# Side-chain changes in a nanobody against a YqcC-like protein

The target was a YqcC-like domain-containing protein from Enterobacterales, and the sequence used may be just one domain of it. The site combined a helical surface, carrying hydrophobic residues and arginines, with the neighbouring loops.

Target sequence: MTLHQQVRQRLFDIEQAMRDAEIWQPQPPARAAFDSVEPFCIDTMEAQQWLQWILLPRMHALLDRDAPLPQRFALTPYFEEALPEAQALLQQLRQLDSLLGGEAHD

Starting nanobody (VHH): EVQLVESGGGLVKPGGSLRLSCAASGFTFSSTSMAWFRQAPGKEREFVSAIIPGIFYFYARSVKGRFTISRDNAKNSLYLQMNSLRAEDTAVYYCAAIRPNTWDFTEEDVYYWGQGTLVTVSS

Predicted starting complex, target first:
């Protein structure tokens, strides 16, 4: 499988893990929440909202247009703190971090 | 008042290296997403690289593996290490503060621009 195919599969696995943990939402946040300039939209979204309504759609869009994929920072540390009981989801996030090229440093 | 001030541009031979700096003031640097853009003569300004703090680094395909974006929050500074420079890297390089959430890195995502620093790669 290509890197893009592996990343696409991981995004589907993340969605499934969110559904299994019952944190997948039927409605998006208010439109203004998407205007946040803070990392993870921490001032306007819960962690699961940012994952569902920012990360997943934006990653799918990058894959759809064959755009350069990001190098990983550290999705996992934020989600380990915000959603510590969602261990199946955290495992998928760790695998996505690993696929995107290891640890990044600011 | 927001300021982004680039420095480090100059003339360099092909295969050489330069390090660009961008000194930032007037906003909370450590949590702000930052990018480098460049504009070659006669061309549109194009995306080079971005940091979205705590999340991701991005690189344009043309510079990946040669350029490294970094920052130092204690100095409120953004950097671009440019290695293995080529003639096509000749451009004015701009520091920018960007919105973090679209990941398409167009000029519409930029809310503060720097003044630019010229990099010339020539024999």
């Amino acid at each position: 499988m290509t890197l893009h195919q592996q990343v696409r599969q991981r995004l589907f696995d993340i969605e499934q893990a969110m559904r299994d943990a019952e944190i997948w939402q039927p409605q998006p946040p208010a439109r203004a929440a998407f205007d946040s300039v803070e990392p993870f939209c921490i001032d306007t979204m819960e962690a699961q909202q940012w994952l569902q309504w920012i990360l997943l759609p934006r990653m799918h869009a990058l894959l759809d247009r064959d755009a350069p994929l990001p190098q990983r920072f550290a999705l996992t540390p934020y989600f380990e703190e915000a959603l510590p009981e969602a261990q199946a989801l955290l495992q998928q996030l760790r695998q996505l971090d690993s696929l995107l090229g290891g640890e990044a440093h600011d | 008042e927001v300021q982004l001030v680039e420095s480090g541009g100059g003339l360099v031979k092909p295969g050489g290296s330069l390090r660009l700096s961008c000194a930032a003031s007037g906003f909370t640097f450590s949590s702000t997403s930052m990018a480098w853009f460049r504009q070659a003569p006669g061309k549109e300004r194009e995306f080079v690289s971005a940091i979205i703090p705590g999340i991701f680094y991005f690189y344009a395909r043309s510079v990946k593996g040669r350029f490294t974006i970094s920052r130092d929050n204690a100095k409120n500074s953004l950097y671009l290490q440019m290695n293995s420079l080529r003639a096509e890297d000749t451009a004015v390089y701009y520091c920018a503060a960007i919105r973090p959430n679209t990941w398409d890195f167009t000029e519409e995502d930029v809310y503060y621009w720097g003044q630019g620093t010229l990099v010339t790669v020539s024999s």

All structures were computer models, and the effects on binding were predicted from them rather than measured. Numbering runs sequentially along each chain, without an antibody scheme. Every change was made in the binder, and "the parent sequence" means the best design up to that point.

## Design 1: I51L and T102D

Binder Ile51 in CDR2 rested against target Phe73, while Thr102 in CDR3 only grazed target Arg58. With I51L and T102D, the predicted interface was better than that of the parent sequence, and both changes were kept.

Leu51 had no lasting contact, but Asp102 formed a salt bridge with Arg58, and binder Ile55 gained a backbone hydrogen bond to target Ala74. Pairing a carboxylate with the arginine was the likeliest benefit, though neither change was tested alone.

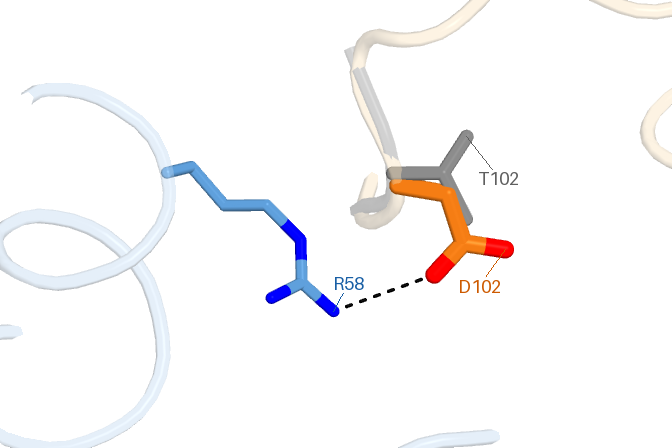
T102D beside target Arg58, with the old side chain in gray, the new one in orange and the target in blue. Throughout, dashed lines are the polar contacts of just the one model drawn; some don't hold up in repeat predictions, and the text doesn't count them.

## Design 2: G54L and I55M

Binder Gly54 brushed target Ala74, and Ile55 lay against target Pro39, Phe40 and Trp50. Together, G54L and I55M left predicted binding about where it was, so neither was adopted.

Leu54 only skimmed Phe40 and Ala74. Met55 kept Phe40, Trp50 and the backbone bond to Ala74, but lost Pro39. The added bulk apparently found little new surface to cover.

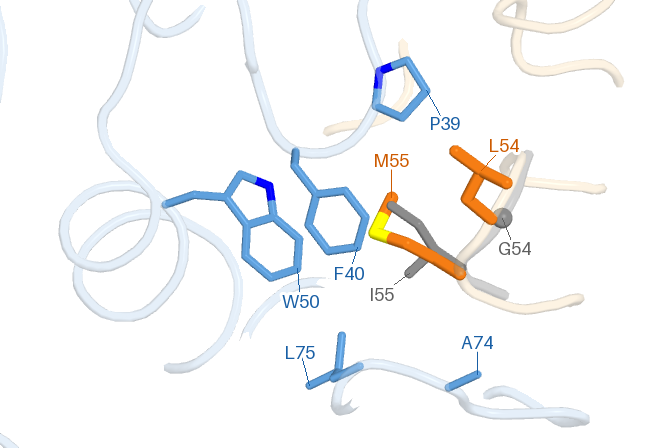
I55M and G54L with target Pro39, Phe40, Trp50 and Ala74.

## Design 3: S31T and Y57I

Binder Ser31 in CDR1 lightly touched target Val37, Glu38 and Pro39. Binder Tyr57 shared a backbone hydrogen bond with target Gln71, leaned on Arg72, and hydrogen-bonded to Arg72 and Asp106. Swapping in S31T and Y57I gave a stronger predicted binder, which became the parent sequence.

Thr31 settled against Pro39. Ile57 kept the backbone bond and the Arg72 packing, so the tyrosine's other hydrogen bonds seemed dispensable. Either change could have supplied the gain.

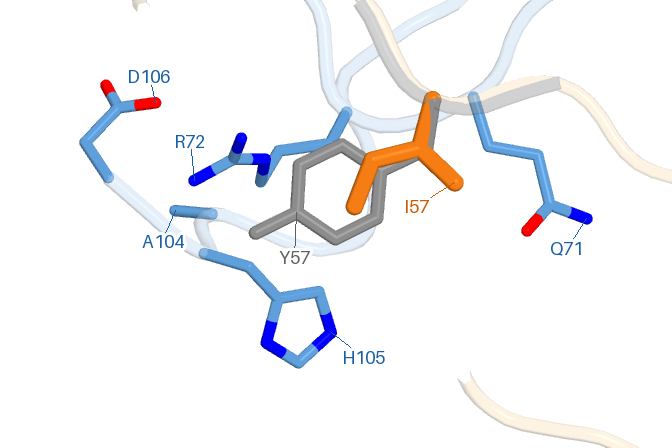
Y57I with target Gln71, Arg72 and Asp106.

## Design 4: F56H and I57K

Binder Phe56 sat among target Leu55, Pro70 and Phe73, while Ile57 lay along target Gln71 and Arg72. The F56H and I57K variant was modelled as a severely compromised binder and was dropped.

It could not be placed on the target reliably, so its contacts were unknown. Histidine may have been too polar for that patch, and lysine may have been repelled by Arg72.

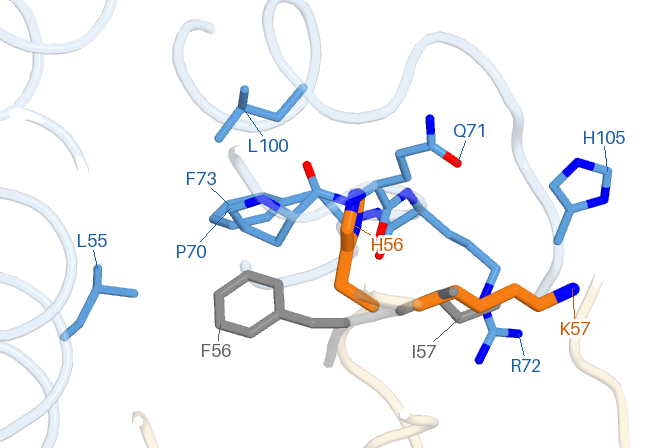
F56H and I57K laid onto the earlier design's pose, near target Leu55, Pro70, Arg72 and Phe73.

## Design 5: I55F and Y111M

Binder Ile55 contacted target Pro39, Phe40 and Trp50, and Tyr111 in CDR3 covered target Val37. With I55F and Y111M, the complex was expected to be far less stable, so the parent sequence stayed.

Phe55 left those partners for target Ala74 and a backbone bond to Phe73, while Met111 hardly reached Val37. Binder Phe56 picked up Trp50, and binder Trp103 lost its backbone hydrogen bond to target Arg65. The rigid ring may have fitted poorly at position 55, but uncovering Val37 could also have mattered.

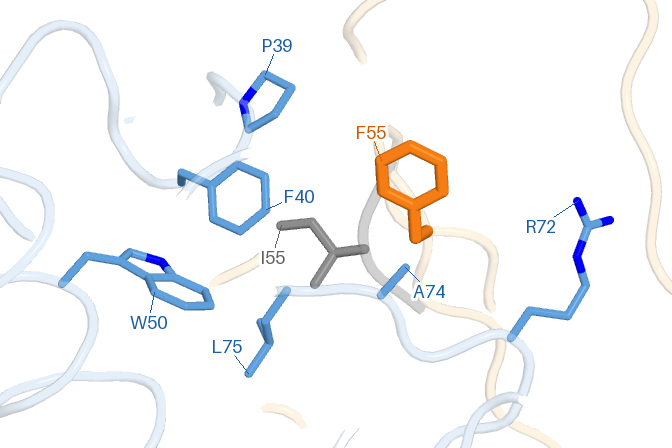
I55F with target Pro39, Phe40, Trp50 and Ala74.

## Design 6: Y59R and N101F

Binder Tyr59 in CDR2 leaned on target Gln71. Asn101 in CDR3 hydrogen-bonded to the target Ser36 backbone, touched Ile54, and bonded to Arg58 through its own backbone. The predicted interface for Y59R and N101F was far worse than the parent's, and the pair was discarded.

Arg59 hydrogen-bonded to Gln71, and Phe101 lay against target Phe34 and Arg58 without the Ser36 bond. The binder also lost its Asp102 salt bridge and its links from Ile55 to target Trp50 and from Trp103 to target Arg65. A large ring replacing a small polar anchor plausibly disturbed CDR3.

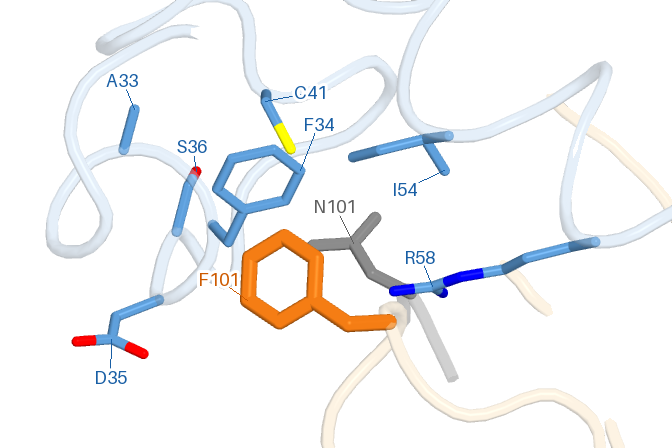
N101F with target Phe34, Ser36, Ile54 and Arg58.

## Design 7: T31S and F58Y

Binder Thr31 rested on target Pro39, and Phe58 in CDR2 on target Pro70. T31S and F58Y greatly strengthened predicted binding and were carried forward, restoring the original serine.

Tyr58 nestled against target Leu62, Pro68, Leu69 and Pro70 and hydrogen-bonded to the Pro68 backbone. Binder Pro53 gained contact with target Pro39, Ile57 gained packing with target Gln71, and Asp102 added a backbone bond to target Arg58. Since Ser31 made only glancing contacts, the new hydroxyl was the likelier cause, perhaps by holding its ring against the loop.

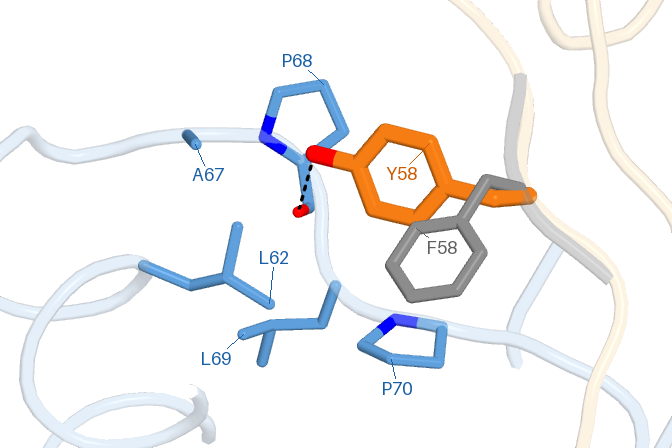
F58Y with target Leu62, Pro68, Leu69 and Pro70.

## Design 8: F56Y and D102Y

Binder Phe56 touched target Pro70 and Phe73, and Asp102 held the salt bridge to target Arg58. Introducing F56Y and D102Y left a far weaker predicted binder, which was set aside.

Tyr56 kept the same partners, while Tyr102 met target Trp50, Ile54 and Arg58 and hydrogen-bonded to Trp50. Contacts appeared elsewhere too, but the salt bridge was gone, and binder Asn101 lost its hold on target Phe34, Ser36 and Ile54. The extra packing probably could not replace that polar network, although Tyr56 may have shared the blame.

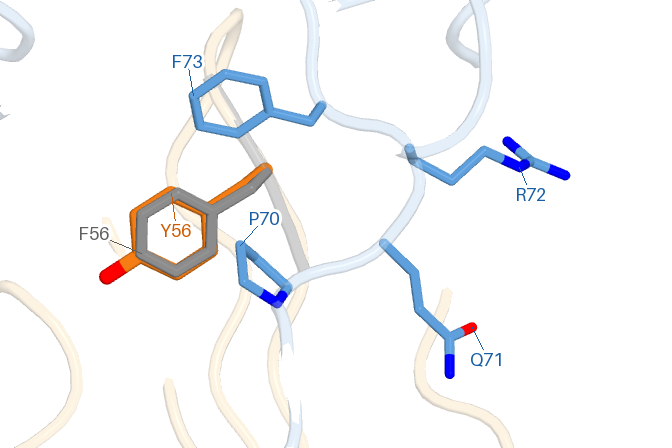
F56Y with target Pro70 and Phe73.

## Design 9: F56Y and I57L

Binder Phe56 again started against target Pro70 and Phe73, with Ile57 against target Gln71 and Arg72. In the predictions, the F56Y and I57L variant behaved as a much poorer binder and was not kept.

Tyr56 held both partners, and Leu57 kept its backbone bond to Gln71 but lost the packing there. Binder Asn101 gained target Cys41, while CDR3 lost backbone bonds to target Arg58 and Arg65. Both designs containing F56Y had fared badly, suggesting that the patch disfavored a hydroxyl, but the local contacts did not explain so large a loss.

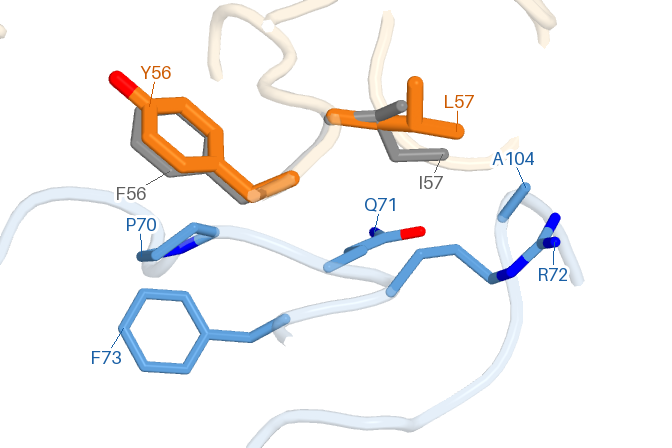
F56Y and I57L with target Pro70, Gln71, Arg72 and Phe73.

## Design 10: Y58R and Y59F

Binder Tyr58 spanned target Leu62 and Pro68 through Pro70, and Tyr59 touched target Gln71. With Y58R and Y59F, the complex was predicted to be about as stable as before, and the parent sequence was retained.

The binder's new Arg58 kept Leu62, Pro70 and the hydrogen bond to the Pro68 backbone, despite lying near the like charge of target Arg65. Phe59 still touched Gln71. A long hydrogen-bond donor therefore seemed sufficient at position 58. Binder Trp103 lost its Arg65 bond but gained target Trp50 and Ile54, which may have compensated.

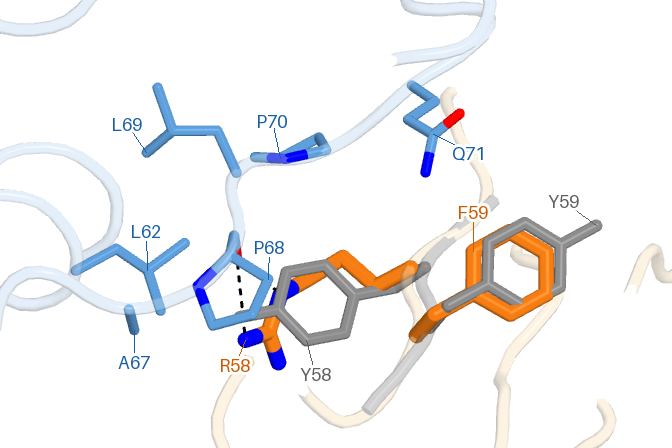
Y58R and Y59F with target Leu62, Pro68, Pro70 and Gln71.

## Design 11: P100L and Y111M

Binder Pro100 and Tyr111, both in CDR3, lay against target Val37. The modelled interface with P100L and Y111M was far worse than the parent's, and neither change was kept.

Leu100 had no stable contact, and Met111 only grazed Val37. Binder Asn101 lost its bonds to target Phe34 and Ser36, and Pro53 came off target Pro39. Both the Val37 packing and proline's stiffness may have helped position CDR3.

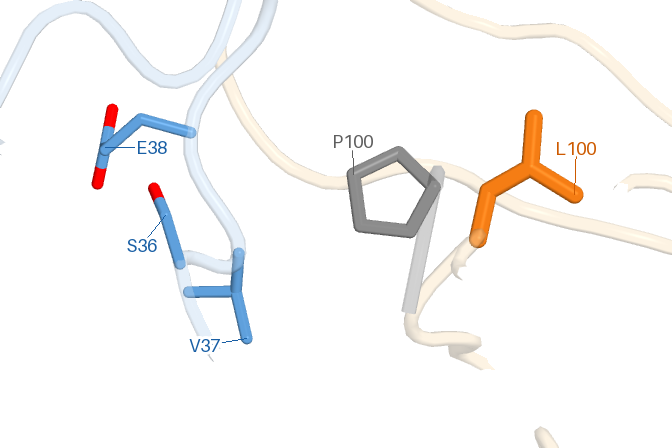
P100L with target Ser36, Val37 and Glu38.

## Design 12: Y58F and D102N

Binder Tyr58 hydrogen-bonded to the target Pro68 backbone, and Asp102 paired with target Arg58. Y58F and D102N sharply weakened predicted binding and were rejected.

Phe58 touched only target Pro70, and Asn102 made a hydrogen bond in place of the salt bridge. Binder Pro53, Ile57 and Trp103 also lost some packing. Removing just a hydroxyl and a charge thus appeared costly, though their shares could not be separated.

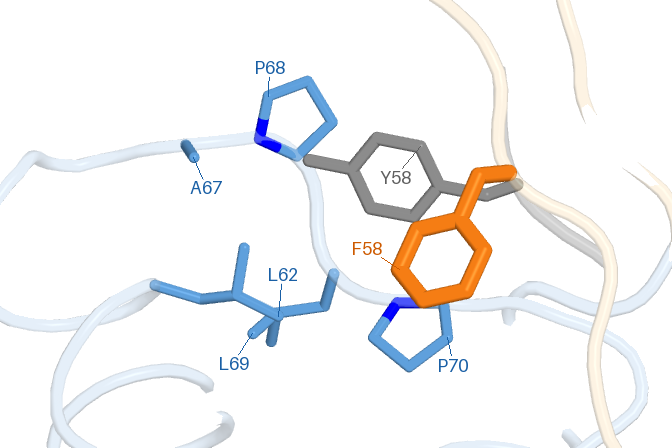
Y58F with target Leu62, Pro68, Leu69 and Pro70.

## Design 13: I55W and W103D

Binder Ile55 sat against target Pro39, Phe40 and Trp50, while Trp103 covered target Arg58, Met59, Leu62 and Phe73. Swapping in I55W and W103D was predicted to leave a far weaker binder, so the parent sequence stood.

No dependable binding geometry emerged. Tryptophan may have crowded position 55, and aspartate at 103 probably could not replace a broad nonpolar ring, even with arginines nearby.

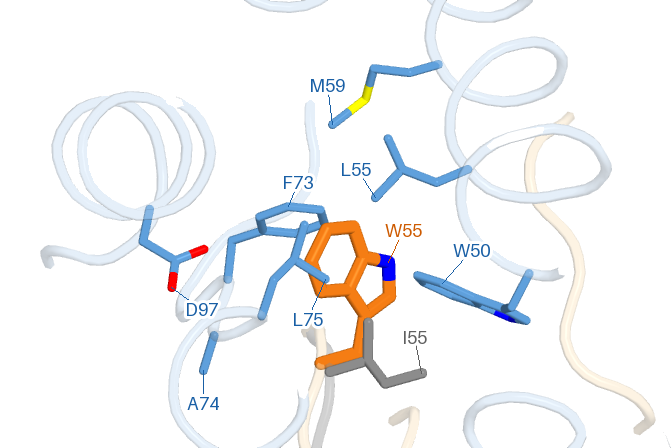
I55W laid onto the earlier design's pose, near target Trp50, Leu55, Phe73 and Ala74.

## Design 14: P100S and N101Q

Binder Pro100 touched target Val37, and Asn101 bonded to the backbone of target Phe34 and Ser36 while resting on Ile54. The P100S and N101Q variant was modelled as a poorer binder and was not adopted.

Ser100 merely brushed target Glu38. Gln101 bonded to the Ser36 and Glu38 backbone and touched target Cys41, while binder Trp103 lost its bond to target Arg65. A longer amide and a looser backbone may have seated the loop less well.

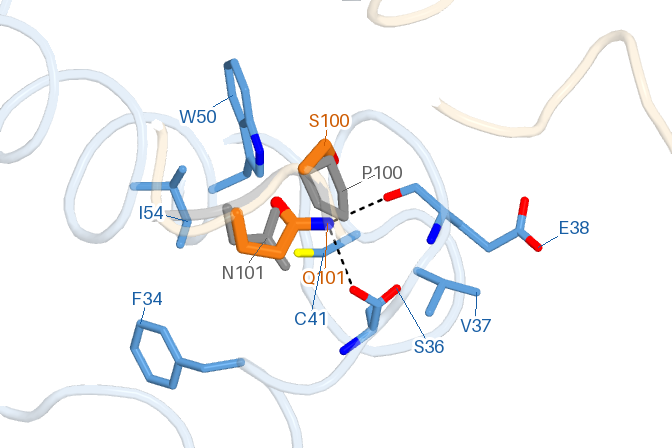
N101Q and P100S with target Phe34, Ser36, Val37, Glu38 and Cys41.

## Design 15: S31K and Y59I

Binder Ser31 skimmed target Val37 through Pro39, and Tyr59 leaned on target Gln71. With S31K and Y59I, the complex was expected to be about equally stable, and the parent sequence stayed.

Both new side chains made only faint contacts, and binder Trp103 lost target Phe73. Positions 31 and 59 appeared peripheral enough to tolerate different chemistry.

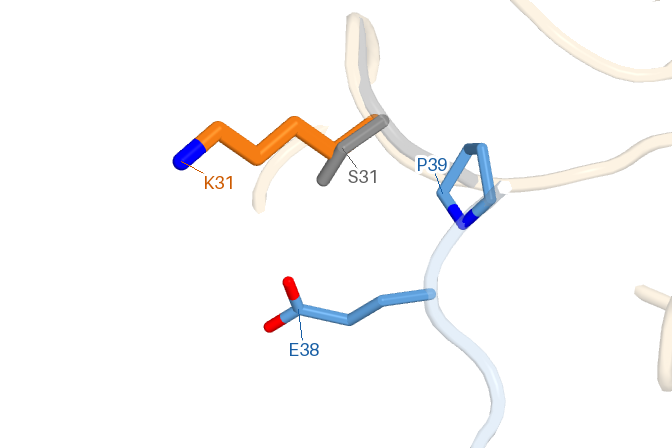
S31K with target Glu38 and Pro39.

## Design 16: P53W and D104Y

Binder Pro53 in CDR2 rested on target Pro39, and Asp104 in CDR3 just reached target Arg65. The predicted interface for P53W and D104Y was far worse than the parent's, and the pair was dropped.

The variant's placement was too uncertain for contacts to explain this. Added bulk, an altered CDR2 shape or the loss of a negative charge could each have contributed.

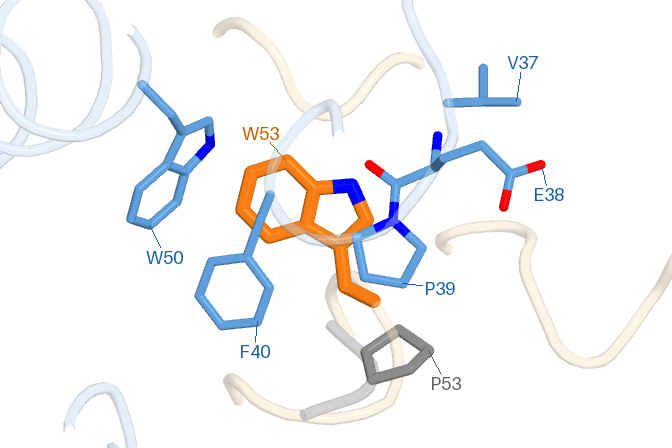
P53W laid onto the earlier design's pose, near target Pro39, Phe40 and Trp50.

## The resulting nanobody

Design 7 was the best overall. It differed from the start by I51L, Y57I, F58Y and T102D, and was predicted to bind far better, with a confidently modelled interface.

Final sequence: EVQLVESGGGLVKPGGSLRLSCAASGFTFSSTSMAWFRQAPGKEREFVSALIPGIFIYYARSVKGRFTISRDNAKNSLYLQMNSLRAEDTAVYYCAAIRPNDWDFTEEDVYYWGQGTLVTVSS

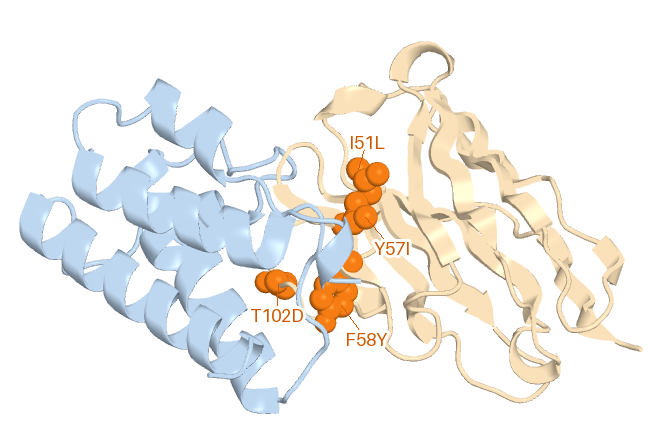
The whole final complex, with the target in pale blue, the binder in pale orange and the side chains that differ from the start as orange spheres.

## What this target wants from a binder

The predictions favored an interface carried by CDR2 and CDR3. In CDR2, that meant a medium-sized nonpolar residue at 55 against target Phe40 and Trp50, phenylalanine at 56, and isoleucine at 57 along target Gln71. Position 58 did best with a side chain that both packed and donated a hydrogen bond to the target Pro68 backbone, as tyrosine and arginine did.

In CDR3, they favored Pro100 and Tyr111 on target Val37, a short amide at 101 for the target backbone, a negative charge at 102 facing target Arg58, and tryptophan at 103 across the helix. Binder positions 31 and 59 looked more forgiving.

Because changes came in pairs, individual blame remained an inference. Still, the predictions argued against aromatic bulk at binder positions 53, 55, 101 and 102, more polar rings at 56, replacing Pro100, and removing the donor at 58 or the charge at 102.